The target is a probable Fe(2+)-trafficking protein from Chloroflexota.

Target sequence: MPQMVTCVKLRRELPGLDRPPFPGELGQRIYENVSAQAYKMWEEQRTLLINHYGLNMADPESRKILREQMEEFFFGPTTEMPEGWMPEEETAGAAPGSKGGGAAPSSKGGGGGAPARKK

Starting minibinder: MSEEARKRFRELVRMIKKLAREAKRLGAEELAETFEQFADQIAKHPKPENLDEFQIDVYMAMEIFRVYKRLQRRRKAKGKKGKGKKKKR

Structure prediction before any mutation:
């Protein structure tokens, strides 16, 4: 039976997921902070992103992009920079070491899907 | 490496091979071969410190594949009406 979470995306207490979608820090963070309803919203957004960018599952860059978009969808504009989707140049990227110590900085992940990032 | 990590690696490789079988069933042979190579790379380099990263990567691949499968079903439904699987020999 799902537990209630304070959903960071929908900003209310809602039923959460039954288990983390995958192990690790990100999966646990989603489990603790994302409602089942918000996760369903991500699934719809995921489809749009994959079609828009032509993401290919055999391509490691496509998988990285999708992961970064998921992080931005759940934790991006409502968490750190509400204006992360502002038309100005956004540096709401990941600070070095704030989330990806070994990976390339999540510069796209910090302010994510805002149209301004596409220029 | 621990028995728990070894179990997780086996499950991860199994998940990728399942994706390969599904891709082959849909006629996406190049995609299936890419999945097989991915599984082989992970099996050859089973580093426990990378296990969480590999699992996230496979999850992303699964998500993209779900959309790919849906698009392929739509394309086949529009263009084929369920005929064309028969060999021409």
């Amino acid at each position: 039976m799902p537990q209630m979470v304070t959903c960071v995306k929908l900003r209310r207490e809602l039923p959460g997921l039954d288990r983390p979608p995958f192990p690790g820090e990100l999966g646990q963070r989603i489990y603790e902070n994302v409602s089942a309803q918000a996760y369903k919203m991500w699934e719809e957004q995921r489809t749009l992103l994959i079609n828009h960018y032509g993401l290919n599952m055999a391509d490691p860059e496509s998988r990285k992009i999708l992961r970064e978009q998921m992080e931005e969808f759940f934790f991006g504009p409502t968490t750190e920079m509400p204006e992360g989707w502002m038309p100005e140049e956004e540096t709401a990227g990941a600070a070095p070491g704030s989330k990806g110590g070994g990976a390339a900085p999540s510069s796209k992940g910090g302010g994510g899907g805002a149209p301004a990032r596409k220029k | 490496m621990s028995e728990e990590a070894r179990k997780r690696f086996r499950e991860l490789v199994r998940m990728i091979k399942k994706l390969a079988r599904e891709a082959k069933r849909l006629g996406a042979e190049e995609l299936a071969e890419t999945f097989e190579q991915f599984a082989d790379q992970i099996a050859k380099h089973p580093k426990p410190e990378n296990l969480d990263e590999f699992q996230i990567d496979v999850y992303m691949a699964m998500e993209i594949f779900r959309v790919y499968k849906r698009l392929q079903r739509r394309r086949k439904a529009k263009g084929k009406k369920g005929k064309g699987k028969k060999k021409k020999r």

Every structure and outcome here is a computational prediction, untested by experiment.

## Round 1: L31F

Leu31, on the binder's second helix, rests against Met57 in a target loop. The thing to know about L31F is that it is predicted to strengthen the interaction. Phe31 keeps the same partner, and binder Thr34 now reaches it too. The broader ring probably covers the flexible, nonpolar methionine better. This variant becomes the working design.

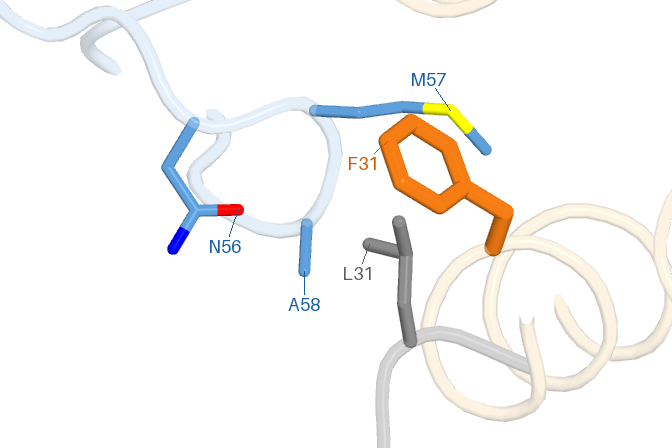
L31F beside target Asn56, Met57 and Ala58, with the old side chain gray, the new one orange and target residues blue. In every panel, a dashed line is a polar contact in that particular model; the text follows the consensus of the predictions, so the two can differ.

## Round 2: Y59Q

Tyr59, on the binder's third helix, lies against target Pro21 and Phe22 and hydrogen-bonds to target Tyr39. Computed against the working design, Y59Q comes out flat for binding. Glutamine retains only the Phe22 contact, which suggests that the ring's other interactions are dispensable here. Tyr59 stays.

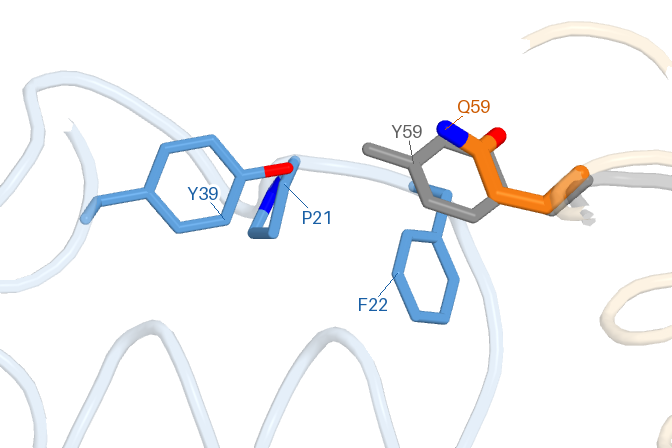
Y59Q with target Pro21, Phe22 and Tyr39.

## Round 3: R8V

Arg8, on the binder's first helix, only grazes target Pro23 and Gly24. Predicted binding under R8V is preserved. Valine makes no lasting contact with the target, so the arginine probably contributes little. The mutation is not kept.

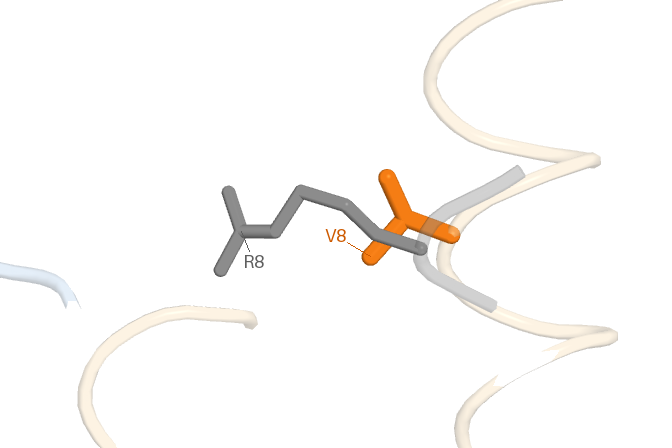
R8V, with the old binder laid onto the new pose and no target residue near enough to draw.

## Round 4: R8K

R8K keeps the positive charge at the same position, at the fringe of target Pro23 and Gly24. Checked in silico, it looks like a wash. Lysine also finds no steady partner, and with charged and neutral replacements behaving alike, the position seems peripheral. Arg8 remains.

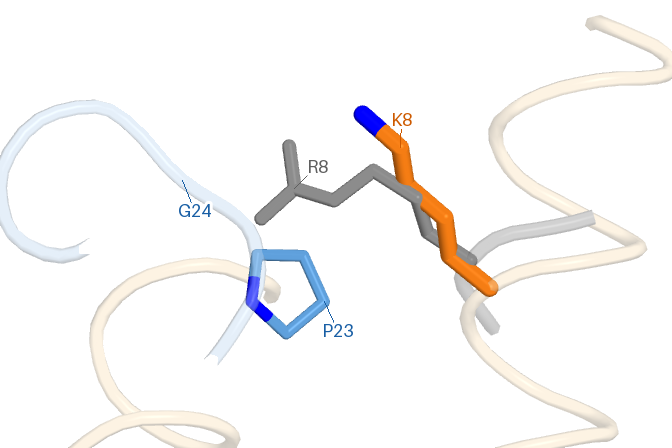
R8K near target Pro23 and Gly24.

## Round 5: A61Y

Ala61, on the binder's third helix, sets its methyl group against target Met57. The A61Y variant's predicted engagement with the target fades sharply. No reliable bound arrangement emerges, so there are no new contacts to read. A tyrosine ring plausibly cannot fit where the helix comes this close to the target. Ala61 is retained.

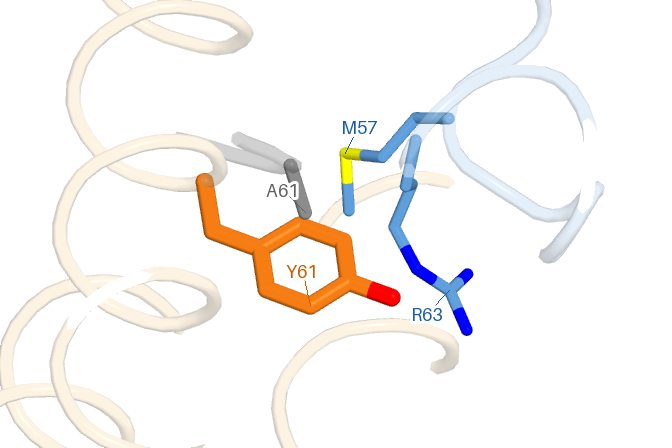
A61Y laid onto the earlier design's pose, with target Met57 and Arg63.

## Round 6: E63L

Glu63, on the binder's third helix, lies along target Arg46 and forms a salt bridge with it. Carrying E63L, the binder is expected to be weaker than the working design. Leucine still touches Arg46, but offers neither a charge nor a hydrogen bond to its guanidinium group, which may explain the loss. The mutation is dropped.

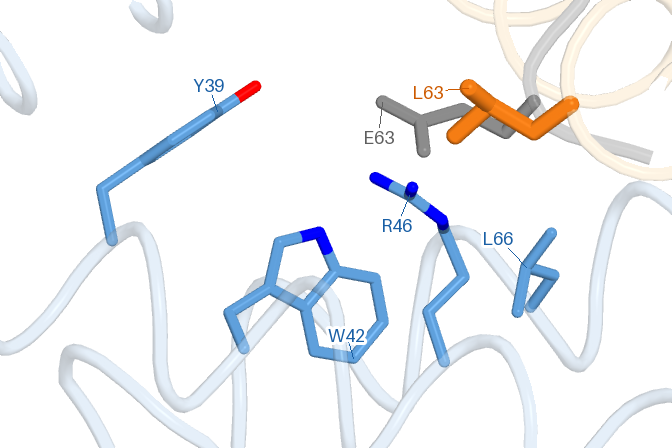
E63L among target Tyr39, Trp42, Arg46 and Leu66.

## Round 7: F38Y

Phe38, on the binder's second helix, leans on target Arg63. F38Y adds a hydroxyl, and the point to note is that it leaves the modelled strength of the interaction alone. Tyr38 loses steady contact, while binder contacts with the target stretch from Leu55 to Met57 reshuffle, perhaps compensating. Phe38 stays.

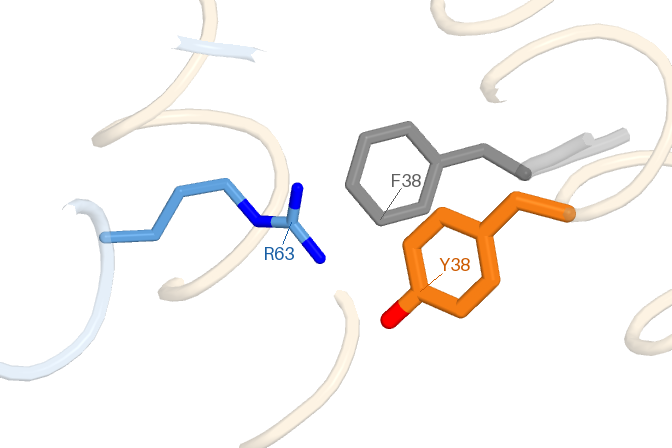
F38Y beside target Arg63.

## Round 8: E30H

Glu30, on the binder's second helix, just brushes target Asn56 and Ala58. Set against the working design, E30H computes as neutral for binding. Histidine settles on nothing in the target, as one might expect at the rim of an interface. The working design is unchanged.

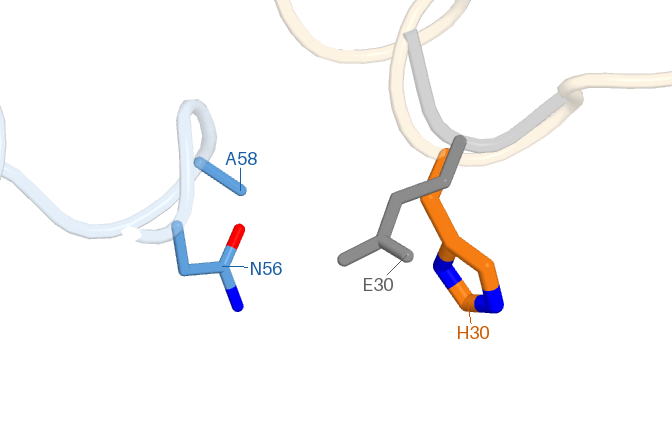
E30H near target Asn56 and Ala58.

## Round 9: I56E

Ile56, on the binder's third helix, touches target Phe22, Leu26 and Arg67. Under I56E, modelled binding holds steady. Glutamate gives up Leu26, keeps the other partners and forms a salt bridge with Arg67. The charge pair may roughly repay the lost nonpolar packing. Ile56 is kept.

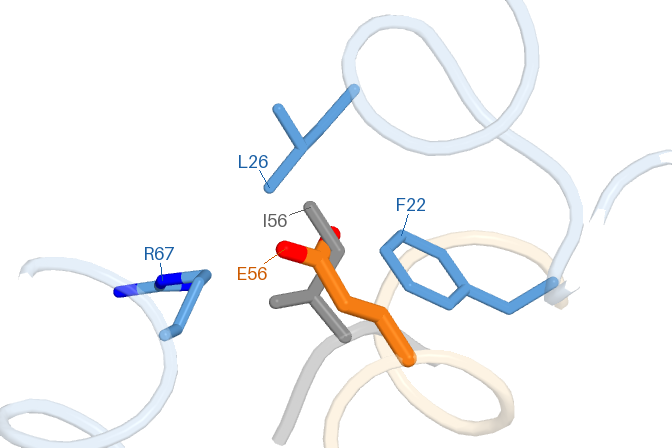
I56E with target Phe22, Leu26 and Arg67.

## Round 10: D52W

Asp52, early in the binder's third helix, makes glancing contact with target Gly24 and Glu25. In the calculation, D52W looks like a downgrade. Tryptophan gains no stable hold on the target, and since aspartate hardly had one, the contacts do not explain the loss. Asp52 stays.

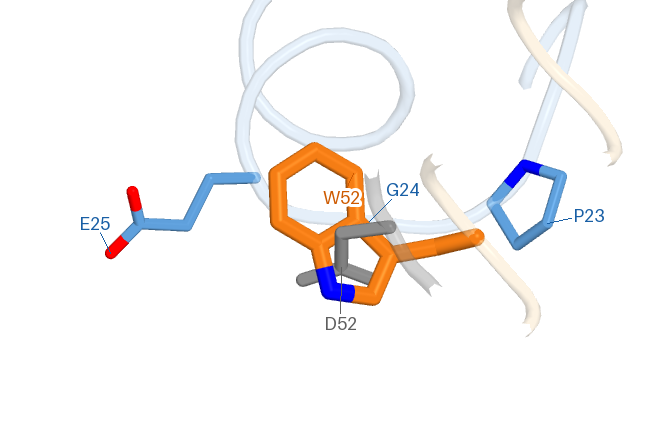
D52W near target Pro23, Gly24 and Glu25.

## Round 11: D57W

Asp57, on the binder's third helix, sits against target Arg63 in a salt bridge. The D57W variant's engagement is predicted to fall steeply, and its placement on the target becomes uncertain. The likely trouble is that a bulky neutral ring both removes the charge pair and crowds the arginine. The mutation is discarded.

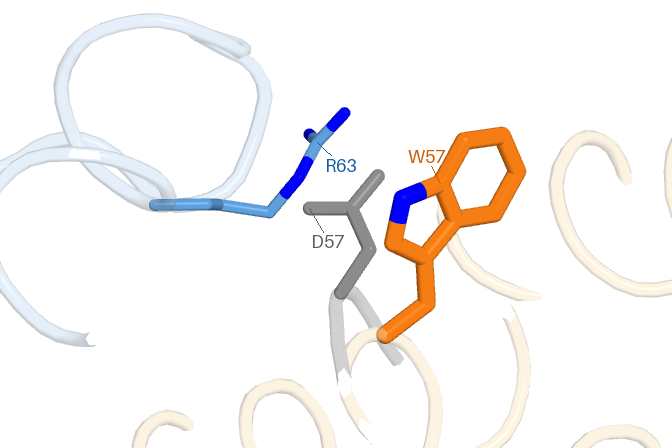
D57W laid onto the earlier design's pose, with target Arg63.

## Round 12: I56W

I56W puts a large ring where the binder's isoleucine meets target Phe22, Leu26 and Arg67. With it, the design is expected to bind about as well as the working design. Tryptophan leaves Phe22, holds Leu26 and Arg67, and reaches target Glu71. Since glutamate is tolerated too, this site seems roomy and chemically mixed. Ile56 remains.

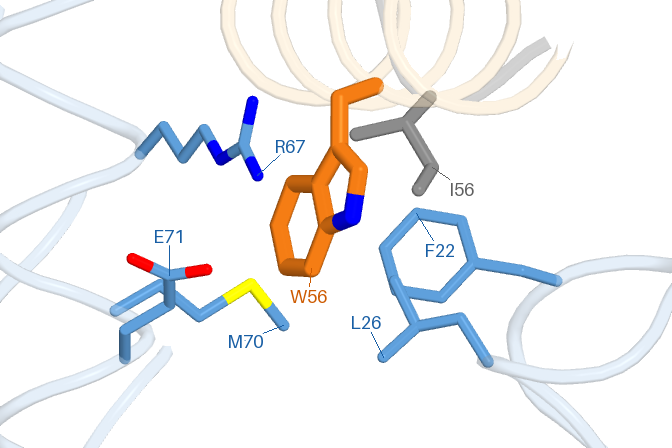
I56W among target Phe22, Leu26, Arg67, Met70 and Glu71.

## Round 13: F35H

Phe35, on the binder's second helix, presses on target Met57. What matters about F35H is that it weakens the predicted interaction. Histidine hydrogen-bonds to target Arg63 instead, and binder Thr34 and Ala61 also lose Met57. The new polar bond apparently does not repay the lost packing around the methionine. Phe35 is retained.

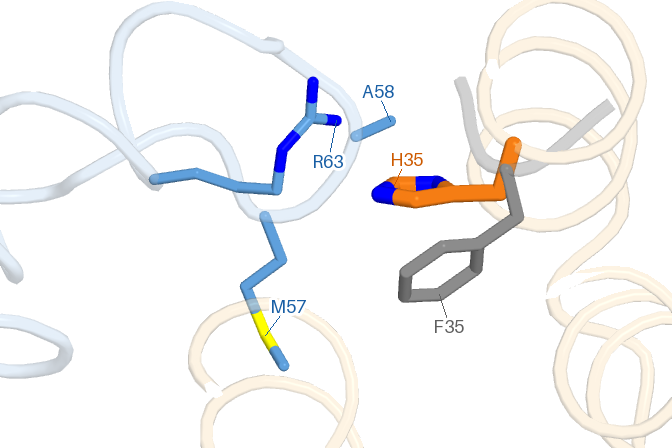
F35H, with the old binder laid onto the new pose, beside target Met57, Ala58 and Arg63.

## Round 14: E63S

E63S replaces the binder glutamate that salt-bridges target Arg46 with a short, neutral, polar side chain. Computed against the working design, the outcome is strongly positive for binding. Ser63 hydrogen-bonds to Arg46, and the binder shifts on the target. Binder Gln37 now meets target Ala58, while binder Gln41 hydrogen-bonds to that residue's backbone and to target Arg63. In exchange, binder Phe31 and Phe35 leave target Met57, and binder Met60 leaves target Arg63.

Leucine also removes the salt bridge but does worse, so losing the charge cannot be the whole story. Serine probably keeps Arg46 supplied with a polar partner while being small enough to let the helices reseat. E63S joins L31F in the working design.

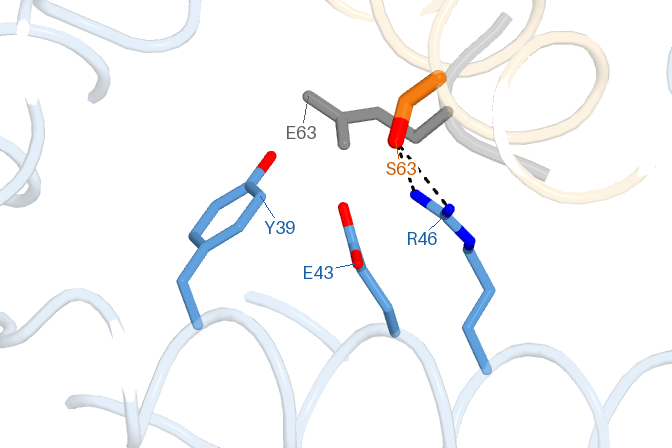
E63S, with the old binder laid onto the new pose, beside target Tyr39, Glu43 and Arg46.

## Round 15: Q41E

Gln41, on the binder's second helix, now hydrogen-bonds to the target's Ala58 backbone and Arg63. Binding under Q41E is predicted to be preserved. Glutamate loses the backbone bond and makes a salt bridge with Arg63, apparently an even trade. Gln41 stays.

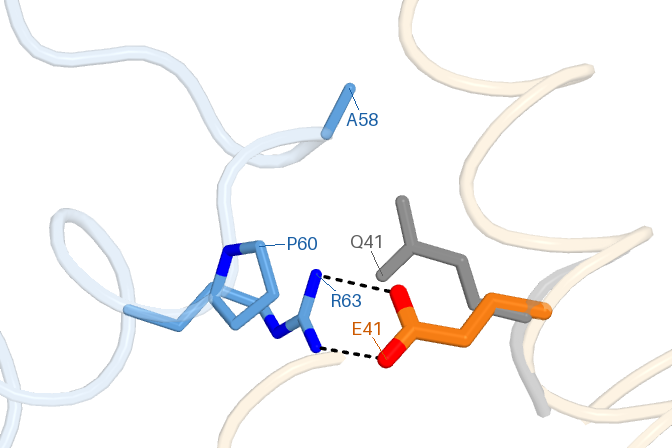
Q41E with target Ala58, Pro60 and Arg63.

## Round 16: I64D

Ile64, on the binder's third helix, nestles among target Arg46, Ile50 and Met57. Checked computationally, I64D looks like a major downgrade. Aspartate forms a salt bridge with Arg46 but abandons Ile50 and Met57, and binder Met60 loses target Trp42, Met57 and Leu66 while picking up Phe22. A carboxylate here probably disrupts the nonpolar center of the interface at a cost the salt bridge cannot cover. Ile64 is kept.

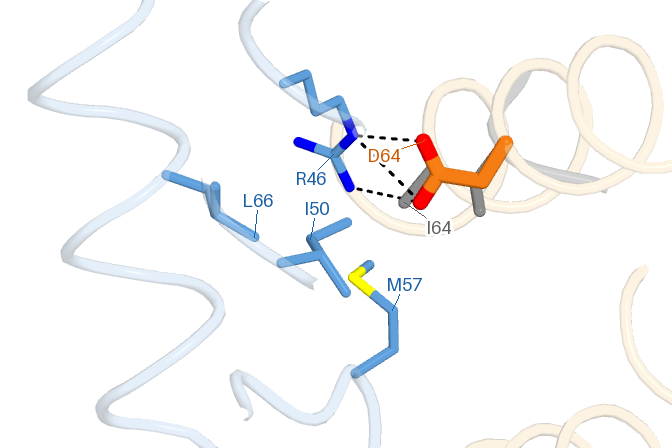
I64D among target Arg46, Ile50, Met57 and Leu66.

## Round 17: L71K

Leu71, farther along the binder's third helix, has no persistent target contact. The L71K variant's engagement is expected to remain steady. Lysine only skims target Thr47, probably too lightly to matter. The mutation is not carried forward.

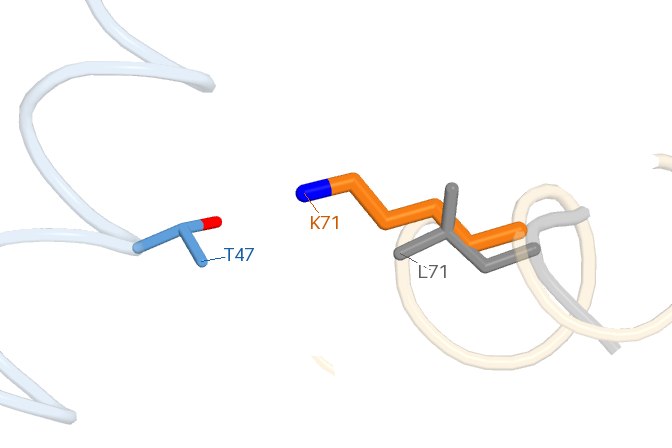
L71K near target Thr47.

## Round 18: D57E

In the working design's shifted pose, binder Asp57 forms salt bridges with target Arg63 and Arg67. Carrying D57E, the binder is predicted to be far weaker. Glutamate pairs with Arg63 alone, and the pose moves again. Binder Phe31 and Phe35 return to target Met57, while the contacts gained by binder Gln37 and Gln41 disappear. The charge is unchanged, so the extra methylene probably spoils the geometry. Asp57 stays.

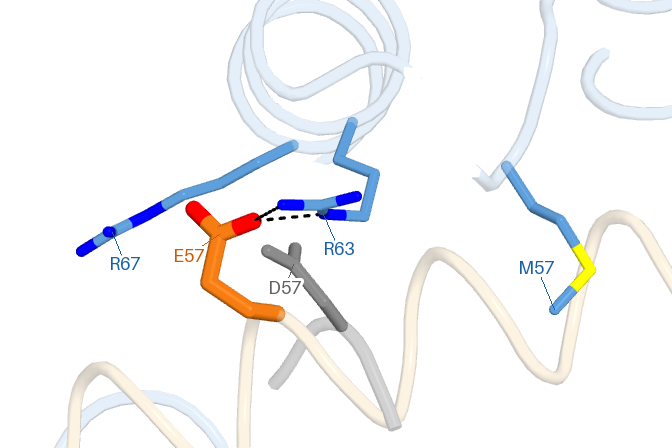
D57E with target Met57, Arg63 and Arg67.

## What the target wants

The best design is L31F/E63S, with a confidently modelled interface and predicted binding far better than the start.

Final sequence: MSEEARKRFRELVRMIKKLAREAKRLGAEEFAETFEQFADQIAKHPKPENLDEFQIDVYMAMSIFRVYKRLQRRRKAKGKKGKGKKKKR

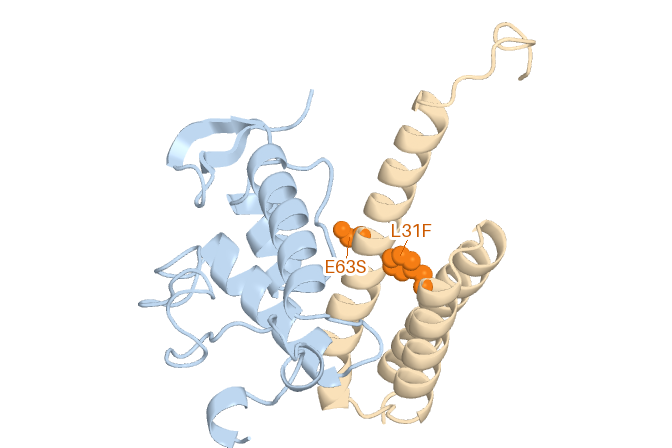
The final complex, with the target pale blue, the binder pale orange and the L31F/E63S side chains as orange spheres.

The predictions favor an interface carried mainly by the binder's third helix. At its center, binder Met60, Ala61 and Ile64 cover the nonpolar surface formed by target Trp42, Ile50, Met57, Leu66 and Met70, with a small residue preferred at 61 and a hydrophobic one at 64. The target's surrounding arginines seem to want polar partners of a particular size: aspartate at binder position 57 for Arg63 and Arg67, and serine at binder position 63 for Arg46.

From the second helix, binder Thr34, Gln37, Phe38 and Gln41 hold the target's Met57 loop and Arg63, and glutamate serves equally at 41. Phenylalanine is favored at binder positions 31 and 35, though both comparisons precede the shift that takes them off Met57. Binder positions 8, 30, 38, 56, 59 and 71 accept the replacements tried without gain.

On the binder, the predictions argue against bulky rings at 52, 57 and 61, histidine at 35, leucine at 63, a carboxylate at 64, and even a slightly longer acid at 57.